Target, shikimate kinase from Bacteroidota: MQVFIIGFMGSGKTTVGKKLANKLEIPFYDLDNLIEDKEQQSISSIFETRGENAFREIENQRLRDFSGSDHYVLSTGGGTPVFHGNIDWMLANGVVVYLQAEPAFLASRLKNEKSKRPLIAGKNDEELKAFIDEMLEKREPYYKRAHFEIPAKGLNAQKLNELATTLTTQYPHRQTPR

Starting design, a 77-residue minibinder: MFEDLLRPLERAARDNREARRLLRRFRRAYERGDLDEAAEAARELLRLFSSSGDSRDIREARRALRSFFDEYADFFR

In silico complex, binder last:
């Protein structure tokens, strides 16, 4: 069982991914943490010193390290599906789950940090929503390729149990021998 | 809060023509919403300020640019 959680920042990918992995009784990994551990450098520092192209190459390599791996749930960065054919690879190598959220929902989760965030600090609620919507429009064609689209708003333990049952029932042939 | 980012950069660039050129490029890119170009200008500013000594203005400018990259990374990773 190989499961990829994709979606925009603030959708709750890490929290949902951990809970799903616990229900499936398989390991959870966060691609951003794997990148930082391997590079011994924060992603912010990679962007700062090496730029986005270098980050995307590193991201692609760390994703492909899961080739032939046993069971896992992996949460990716919001941009991961957009670059280097990563969405095609994830679709070929596991089940992709898109944690969908509306721009207004995402904006409400970022609100508490506006004073710490120069890019959004001067934006009112409608401007923040529009900013997120513009970014989401660029990524959504990749996200919508997922096998499952799950609303982040109102997601609870019962809905996660239903997803885990669906995955176990419909995708048993994706399990590898231990 | 973008002006709070710019003030330390303006102080650090005061007597440096190349820094002022990069800062204009950064501001224009940010105002257009061209965040890739803004990140490129910010990277060049940070390289320049990292080789420009260690005055209080330079340290504050470097801190401001690193804060920009923290947020940039959150949105673009």
């Amino acid at each position: 069982m190989q499961v990829f959680i994709i979606g925009f920042m603030g959708s709750g990918k890490t929290t949902v991914g951990k809970k799903l992995a616990n229900k499936l009784e398989i390991p959870f990994y966060d691609l951003d943490n794997l990148i930082e551990d391997k590079e011994q450098q924060s992603i912010s520092s990679i962007f700062e010193t090496r730029g986005e192209n270098a980050f995307r190459e590193i991201e692609n390599q760390r994703l492909r390290d899961f080739s032939g791996s046993d069971h896992y749930v992996l949460s990716t960065g919001g941009g991961t599906p957009v670059f280097h054919g990563n969405i095609d690879w994830m679709l070929a190598n596991g089940v992709v789950v898109y944690l969908q959220a509306e721009p207004a929902f995402l904006a409400s989760r970022l609100k508490n940090e506006k004073s710490k965030r120069p890019l959004i600090a001067g934006k009112n609620d409608e401007e923040l929503k529009a900013f997120i919507d513009e970014m989401l429009e660029k990524r959504e064609p990749y996200y919508k390729r997922a096998h499952f689209e799950i609303p982040a708003k109102g997601l609870n333990a019962q809905k996660l149990n239903e997803l885990a049952t669906t995955l176990t029932t419909q995708y048993p042939h994706r399990q590898t021998p231990r | 809060m973008f002006e709070d980012l710019l003030r330390p950069l303006e102080r650090a660039a005061r007597d440096n023509r190349e820094a002022r050129r990069l800062l204009r490029r950064f501001r224009r890119a940010y105002e257009r919403g061209d965040l890739d170009e803004a990140a490129e200008a910010a990277r060049e500013l940070l390289r320049l300020f990292s080789s420009s000594g260690d005055s209080r203005d330079i340290r504050e400018a470097r801190r401001a640019l690193r804060s920009f990259f923290d947020e940039y990374a959150d949105f673009f990773r």

The binder meets the target mainly through its fourth helix and C-terminal residue. The target offers a helical face around S44, F47 and E48, a loop from R117 to K123, a hydrophobic patch including M9, L110, F131 and M135, and a polar region near D32 and R56.

Every structure here is computed, and every binding outcome is inferred from those structures rather than measured. Each variant is compared with the reference, the best design up to that point, and substitutions are always in the binder.

## Variant 1: F69V

Binder F69 packs against target F47 and E48, and its backbone hydrogen-bonds to target S44. Is F69V predicted to favour binding or disfavour it?

Result: It strongly disfavours it, and no reliable complex emerges. Valine probably covers too little of this surface, and its branched side chain suits helices poorly.

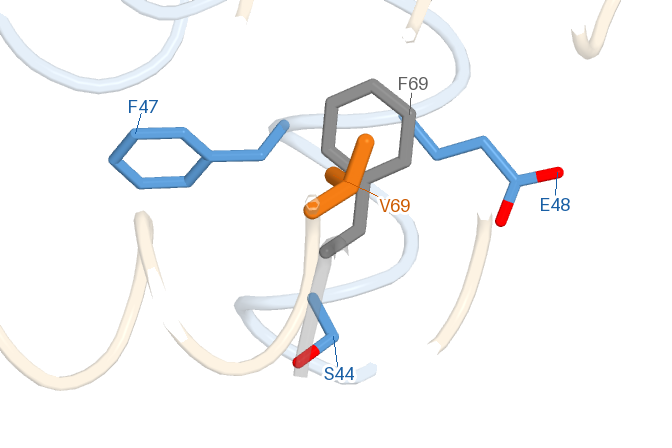
F69V beside target S44, F47 and E48, with the old side chain gray, the new one orange and target residues blue. In every panel, a dashed line is a polar contact in that particular model; the discussion ignores those that don't recur across predictions.

## Variant 2: F69N, Y72F, F75W

Binder F69 and Y72 both lean on target F47, while binder F75 sits among target M9, L110, I120, F131 and M135. Do F69N, Y72F and F75W compromise predicted recognition?

Result: Yes, recognition suffers. Binder W75 reaches further, to target F8 and I132, and binder F72 keeps its contact, but binder N69 only grazes target E48. Lost packing at position 69 may be the cost, though the substitutions cannot be separated.

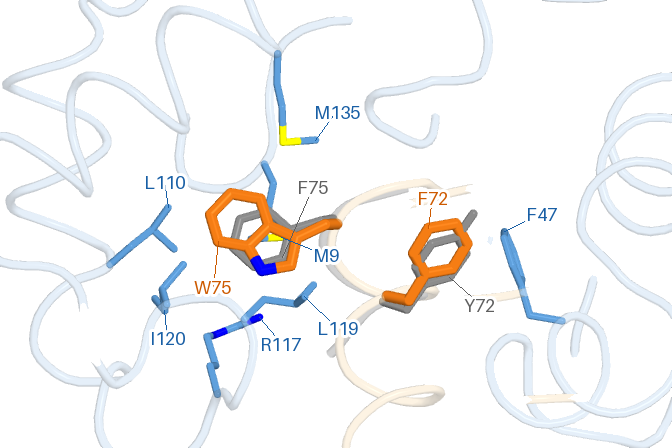
F75W and Y72F with target M9, F47, L110, R117, L119, I120 and M135.

## Variant 3: R77Y

Binder R77 forms a salt bridge with target D32, lies against target I43 and F55, and hydrogen-bonds through its backbone to target R56 and G79. Does R77Y strengthen predicted binding?

Result: No, binding gets much weaker, and the binder cannot be placed with confidence. Tyrosine likely fails to replace a flexible chain that delivers positive charge to target D32.

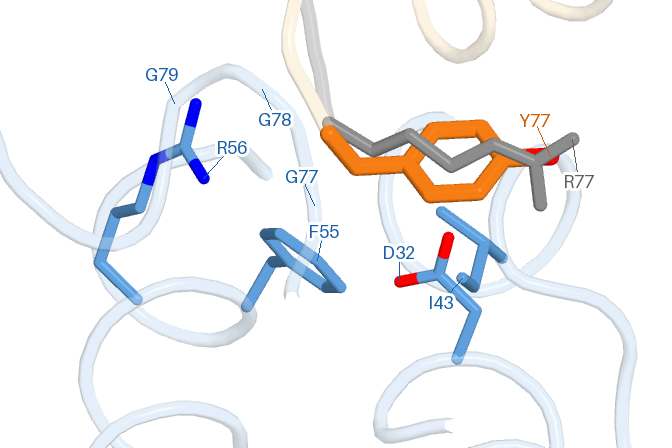
R77Y with target D32, I43, F55, R56 and G77 to G79.

## Variant 4: F75K

Binder F75 fills the target's hydrophobic patch. How does F75K change modelled binding?

Result: It erodes binding severely. Binder K75 merely brushes target M9, and the other contacts at this position vanish. A charged side chain is presumably a poor partner for these nonpolar residues.

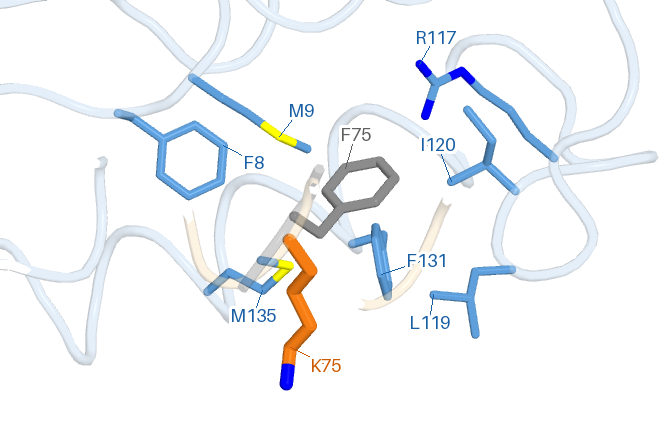
F75K with target F8, M9, R117, L119, I120, F131 and M135.

## Variant 5: D36I, F68H, R77M

Binder D36 lies near the like charge of target E52, binder F68 rests on target L119, and binder R77 pairs with target D32. Do D36I, F68H and R77M favour predicted binding or disfavour it?

Result: They strongly disfavour it, leaving no dependable pose. Methionine cannot form the salt bridge, which echoes R77Y, but the other substitutions may contribute.

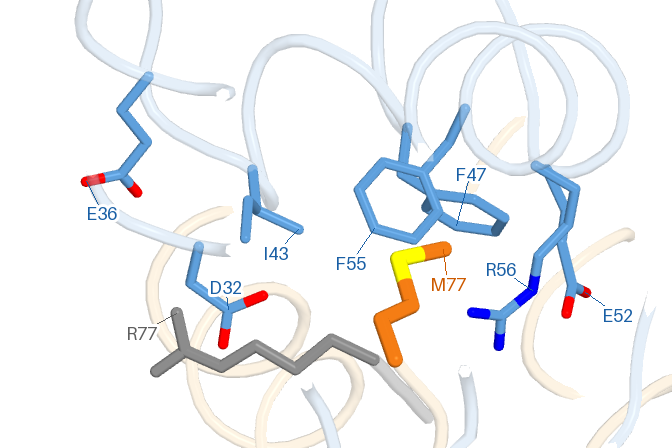
R77M with target D32, E36, I43, F47, E52, F55 and R56.

## Variant 6: F68Q

Binder F68 packs only against target L119. Does F68Q compromise modelled recognition?

Result: Yes, badly, and the binder's placement becomes uncertain. One lost contact hardly explains so much, so the ring may also support the binder's own fold.

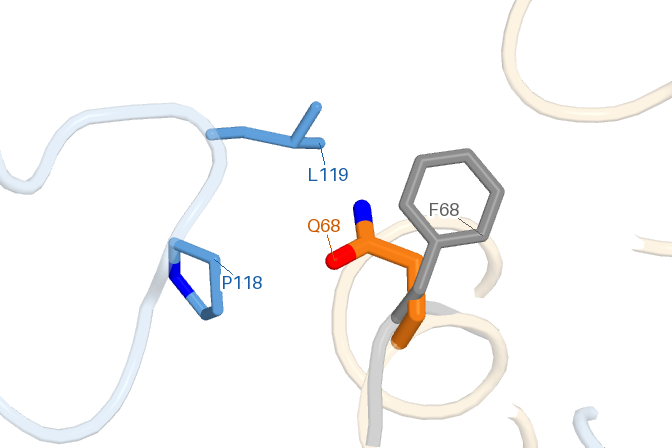
F68Q with target P118 and L119.

## Variant 7: F2Y, F69M, E71R

Binder F2 grazes target P118, and binder F69 covers target F47 and E48. Binder E71 lies along target R117 to L119, hydrogen-bonding to the backbone of target L119 and I120. Are F2Y, F69M and E71R expected to strengthen binding?

Result: No, binding gets weaker. Binder Y2 just reaches target A121, and binder M69 retains only target F47. Binder R71 loses both hydrogen bonds and brings positive charge beside target R117, a plausible but unisolated cause.

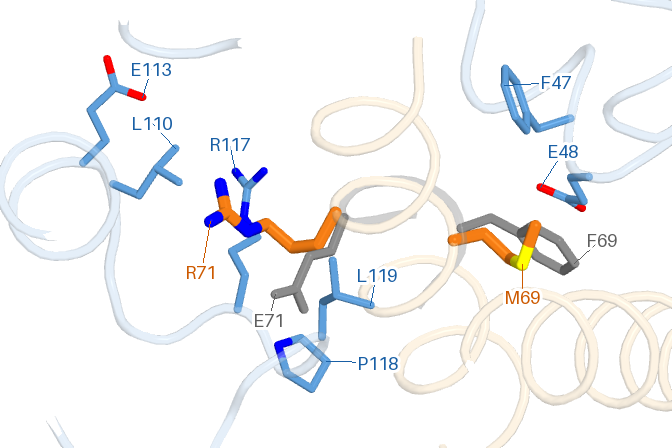
E71R and F69M with target F47, E48, L110, E113 and R117 to L119.

## Variant 8: F69L, E71R, Y72F

Binder F69 and Y72 contact target F47, and binder E71 holds the target loop. What do F69L, E71R and Y72F do to predicted binding?

Result: They erode it sharply, and no trustworthy complex forms. Disturbing the helical face and the loop together may be too much, though individual effects are unknown.

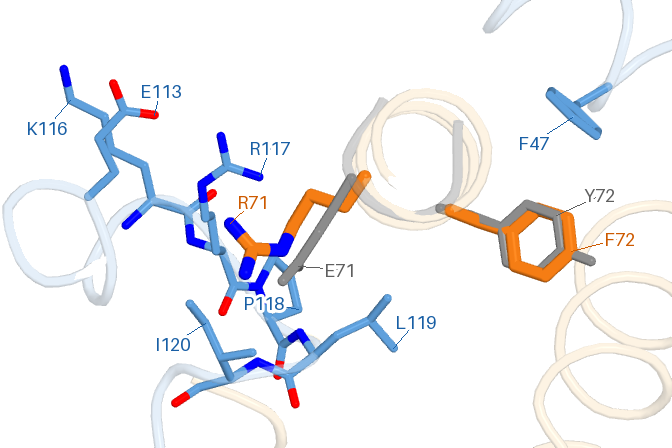
E71R and Y72F, laid onto the earlier design's pose, with target F47, E113 and K116 to I120.

## Variant 9: Y72G

Binder Y72 sets its ring against target F47. Is Y72G predicted to favour binding or disfavour it?

Result: It heavily disfavours it, with no convincing pose. Glycine removes the ring and probably loosens the helix that carries most of the interface.

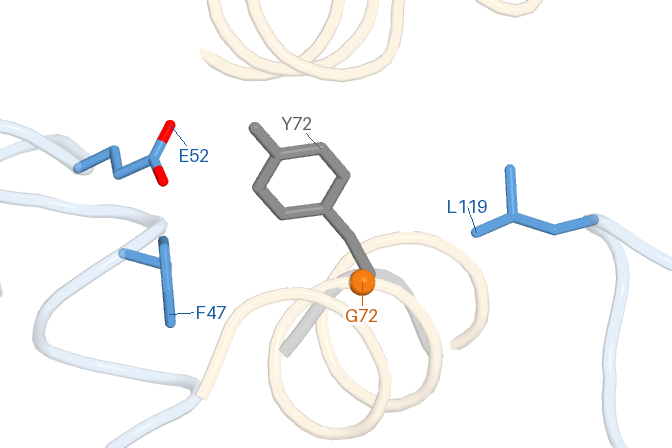
Y72G with target F47, E52 and L119.

## Variant 10: R43W, F69H, D74I

Binder R43 hydrogen-bonds to the backbone of target F47, binder F69 covers target F47 and E48, and binder D74 forms a salt bridge with target R117. Do R43W, F69H and D74I compromise predicted recognition?

Result: Yes, recognition declines. Binder W43 settles against target T49 to G51, binder H69 keeps only target F47, and binder I74 gives up the salt bridge. Binder F75 also loses target I120 and F131, suggesting a shifted fit that no single substitution can be blamed for.

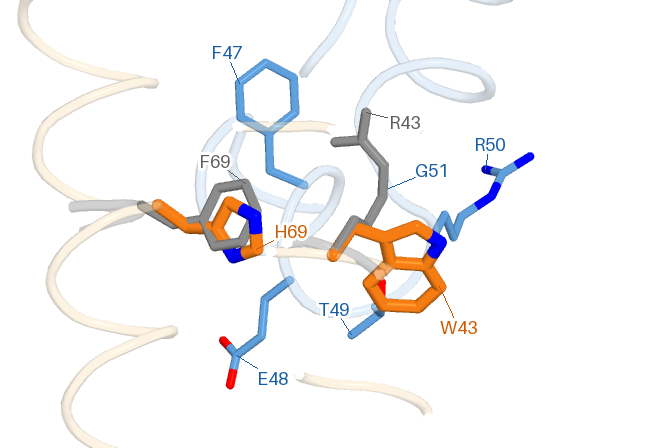
R43W and F69H, with the old binder laid onto the new pose, beside target F47 to G51.

## Variant 11: E71S

Binder E71 runs along the target loop, bonding to the backbone of target L119 and I120. Does E71S strengthen modelled binding?

Result: Yes, it strengthens binding, and this variant becomes the reference. Binder S71 keeps the hydrogen bond to target L119. Binder L35 and F75 now also pack on that leucine, although binder Y30 stops doing so. A shorter polar side chain may let the loop settle more comfortably.

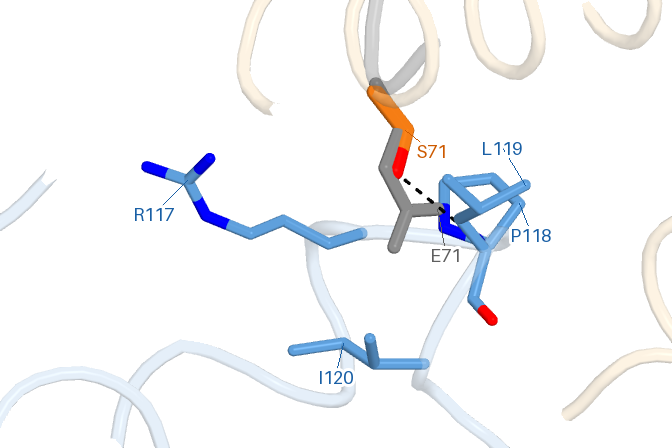
E71S with target R117 to I120.

## Variant 12: S71D

Binder S71 touches target R117 and hydrogen-bonds to the backbone of target L119. How does S71D change predicted binding?

Result: It leaves binding about as it is, so serine stays. Binder D71 keeps the hydrogen bond and adds a salt bridge to target R117, while binder L35 loses target L119. These changes may offset each other.

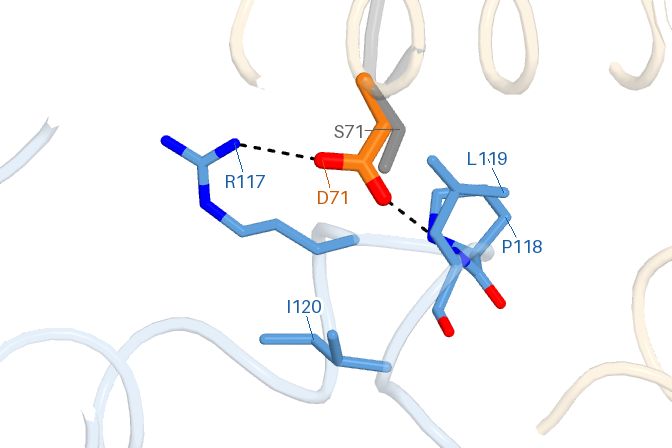
S71D with target R117 to I120.

## Variant 13: L35Y

Binder L35 packs against target L119 and F131. Does L35Y favour modelled binding or disfavour it?

Result: It favours it, and joins E71S in the reference. Binder Y35 keeps both contacts and hydrogen-bonds to target K123, while binder Y30 and F76 gain contact with target L119. A ring with a polar tip seems suited to this edge of the hydrophobic patch.

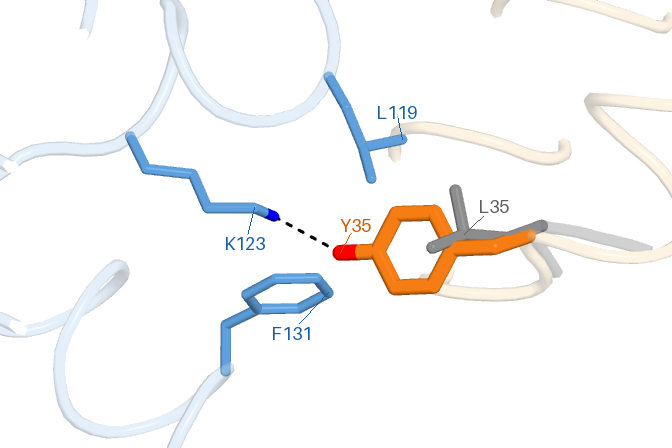
L35Y with target L119, K123 and F131.

## Variant 14: S71L

Binder S71 sits against target R117 and bonds to the backbone of target L119. Is S71L expected to compromise recognition?

Result: Yes, severely. Binder L71 touches target R117, L119 and I120 but loses the hydrogen bond, and binder F75 and F76 lose target L119. Leucine probably crowds the loop while leaving its backbone without a polar partner.

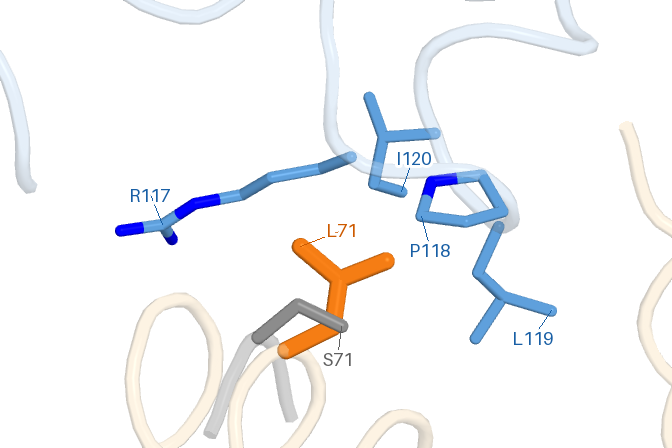
S71L with target R117 to I120.

## Variant 15: D70W

Binder D70 hydrogen-bonds to target S44 through both side chain and backbone. Does D70W strengthen predicted binding?

Result: No, binding stays about the same, and the reference is unchanged. Binder W70 keeps only the backbone bond, which suggests that the side chain matters little here.

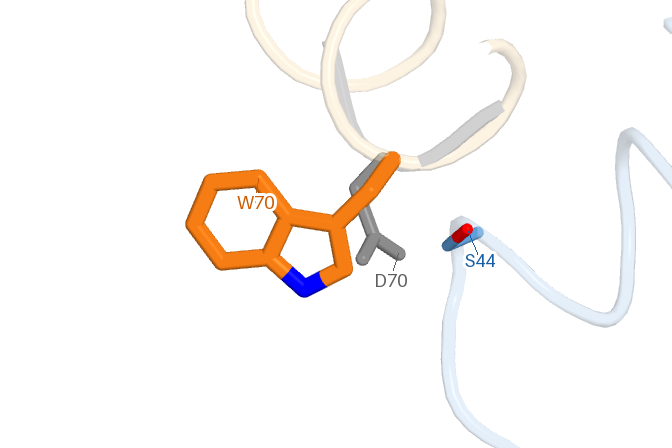
D70W with target S44.

## Variant 16: D36F, L46S, S71D

Binder D36 lies near target E52, binder L46 packs on target E48, and binder S71 bonds to the target loop. How do D36F, L46S and S71D change modelled binding?

Result: They boost it, and all three are kept. Binder F36 replaces a like-charge pairing with packing on target E52, and binder Y72 gains a hydrogen bond to that glutamate. Binder S46 hydrogen-bonds to target E48, which loses its salt bridge with binder R66, and binder D71 pairs with target R117. S71D alone made little difference in an earlier reference, so the gain may come from the other two or from the combination.

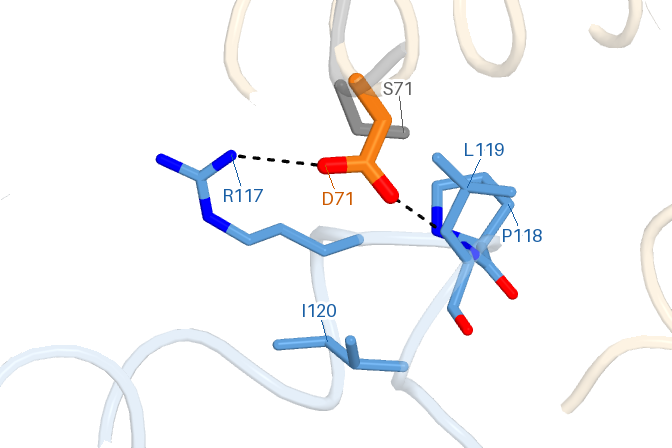
S71D with target R117 to I120.

## What this target wants

Variant 16 is the best design, carrying L35Y, D36F, L46S and E71D relative to the start. It is predicted to bind far better, with a confidently modelled interface.

Final design: MFEDLLRPLERAARDNREARRLLRRFRRAYERGDYFEAAEAARELSRLFSSSGDSRDIREARRALRSFFDDYADFFR

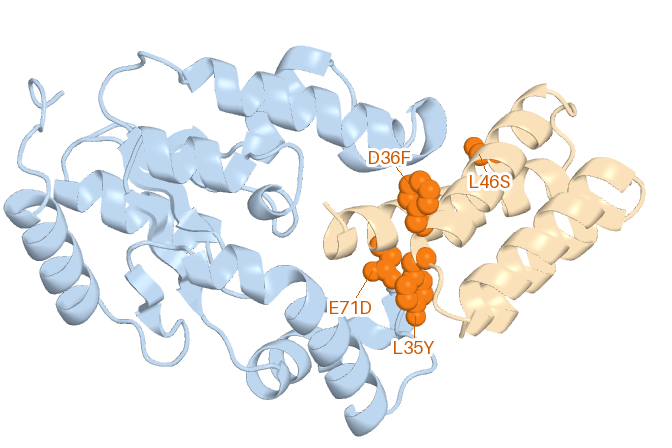
The final complex, with the target pale blue, the binder pale orange and side chains that differ from the start as orange spheres.

The predictions favour aromatic rings at binder 69 and 72 against target F47, at binder 68 against target L119, and at binder 75 in the hydrophobic patch. They also favour arginine at binder 77, paired with target D32.

Binder 71 does best with a short polar side chain, serine or aspartate, that hydrogen-bonds to the backbone of target L119. Tyrosine suits binder 35, and binder 70 tolerates even tryptophan. With less certainty, the models support aspartate at binder 74 beside target R117, and phenylalanine at 36 with serine at 46 facing target E52 and E48.

The predictions argue against replacing those key rings with small or polar residues, putting charge into the hydrophobic patch, removing the positive charge at binder 77, or placing leucine, and probably arginine, at binder 71.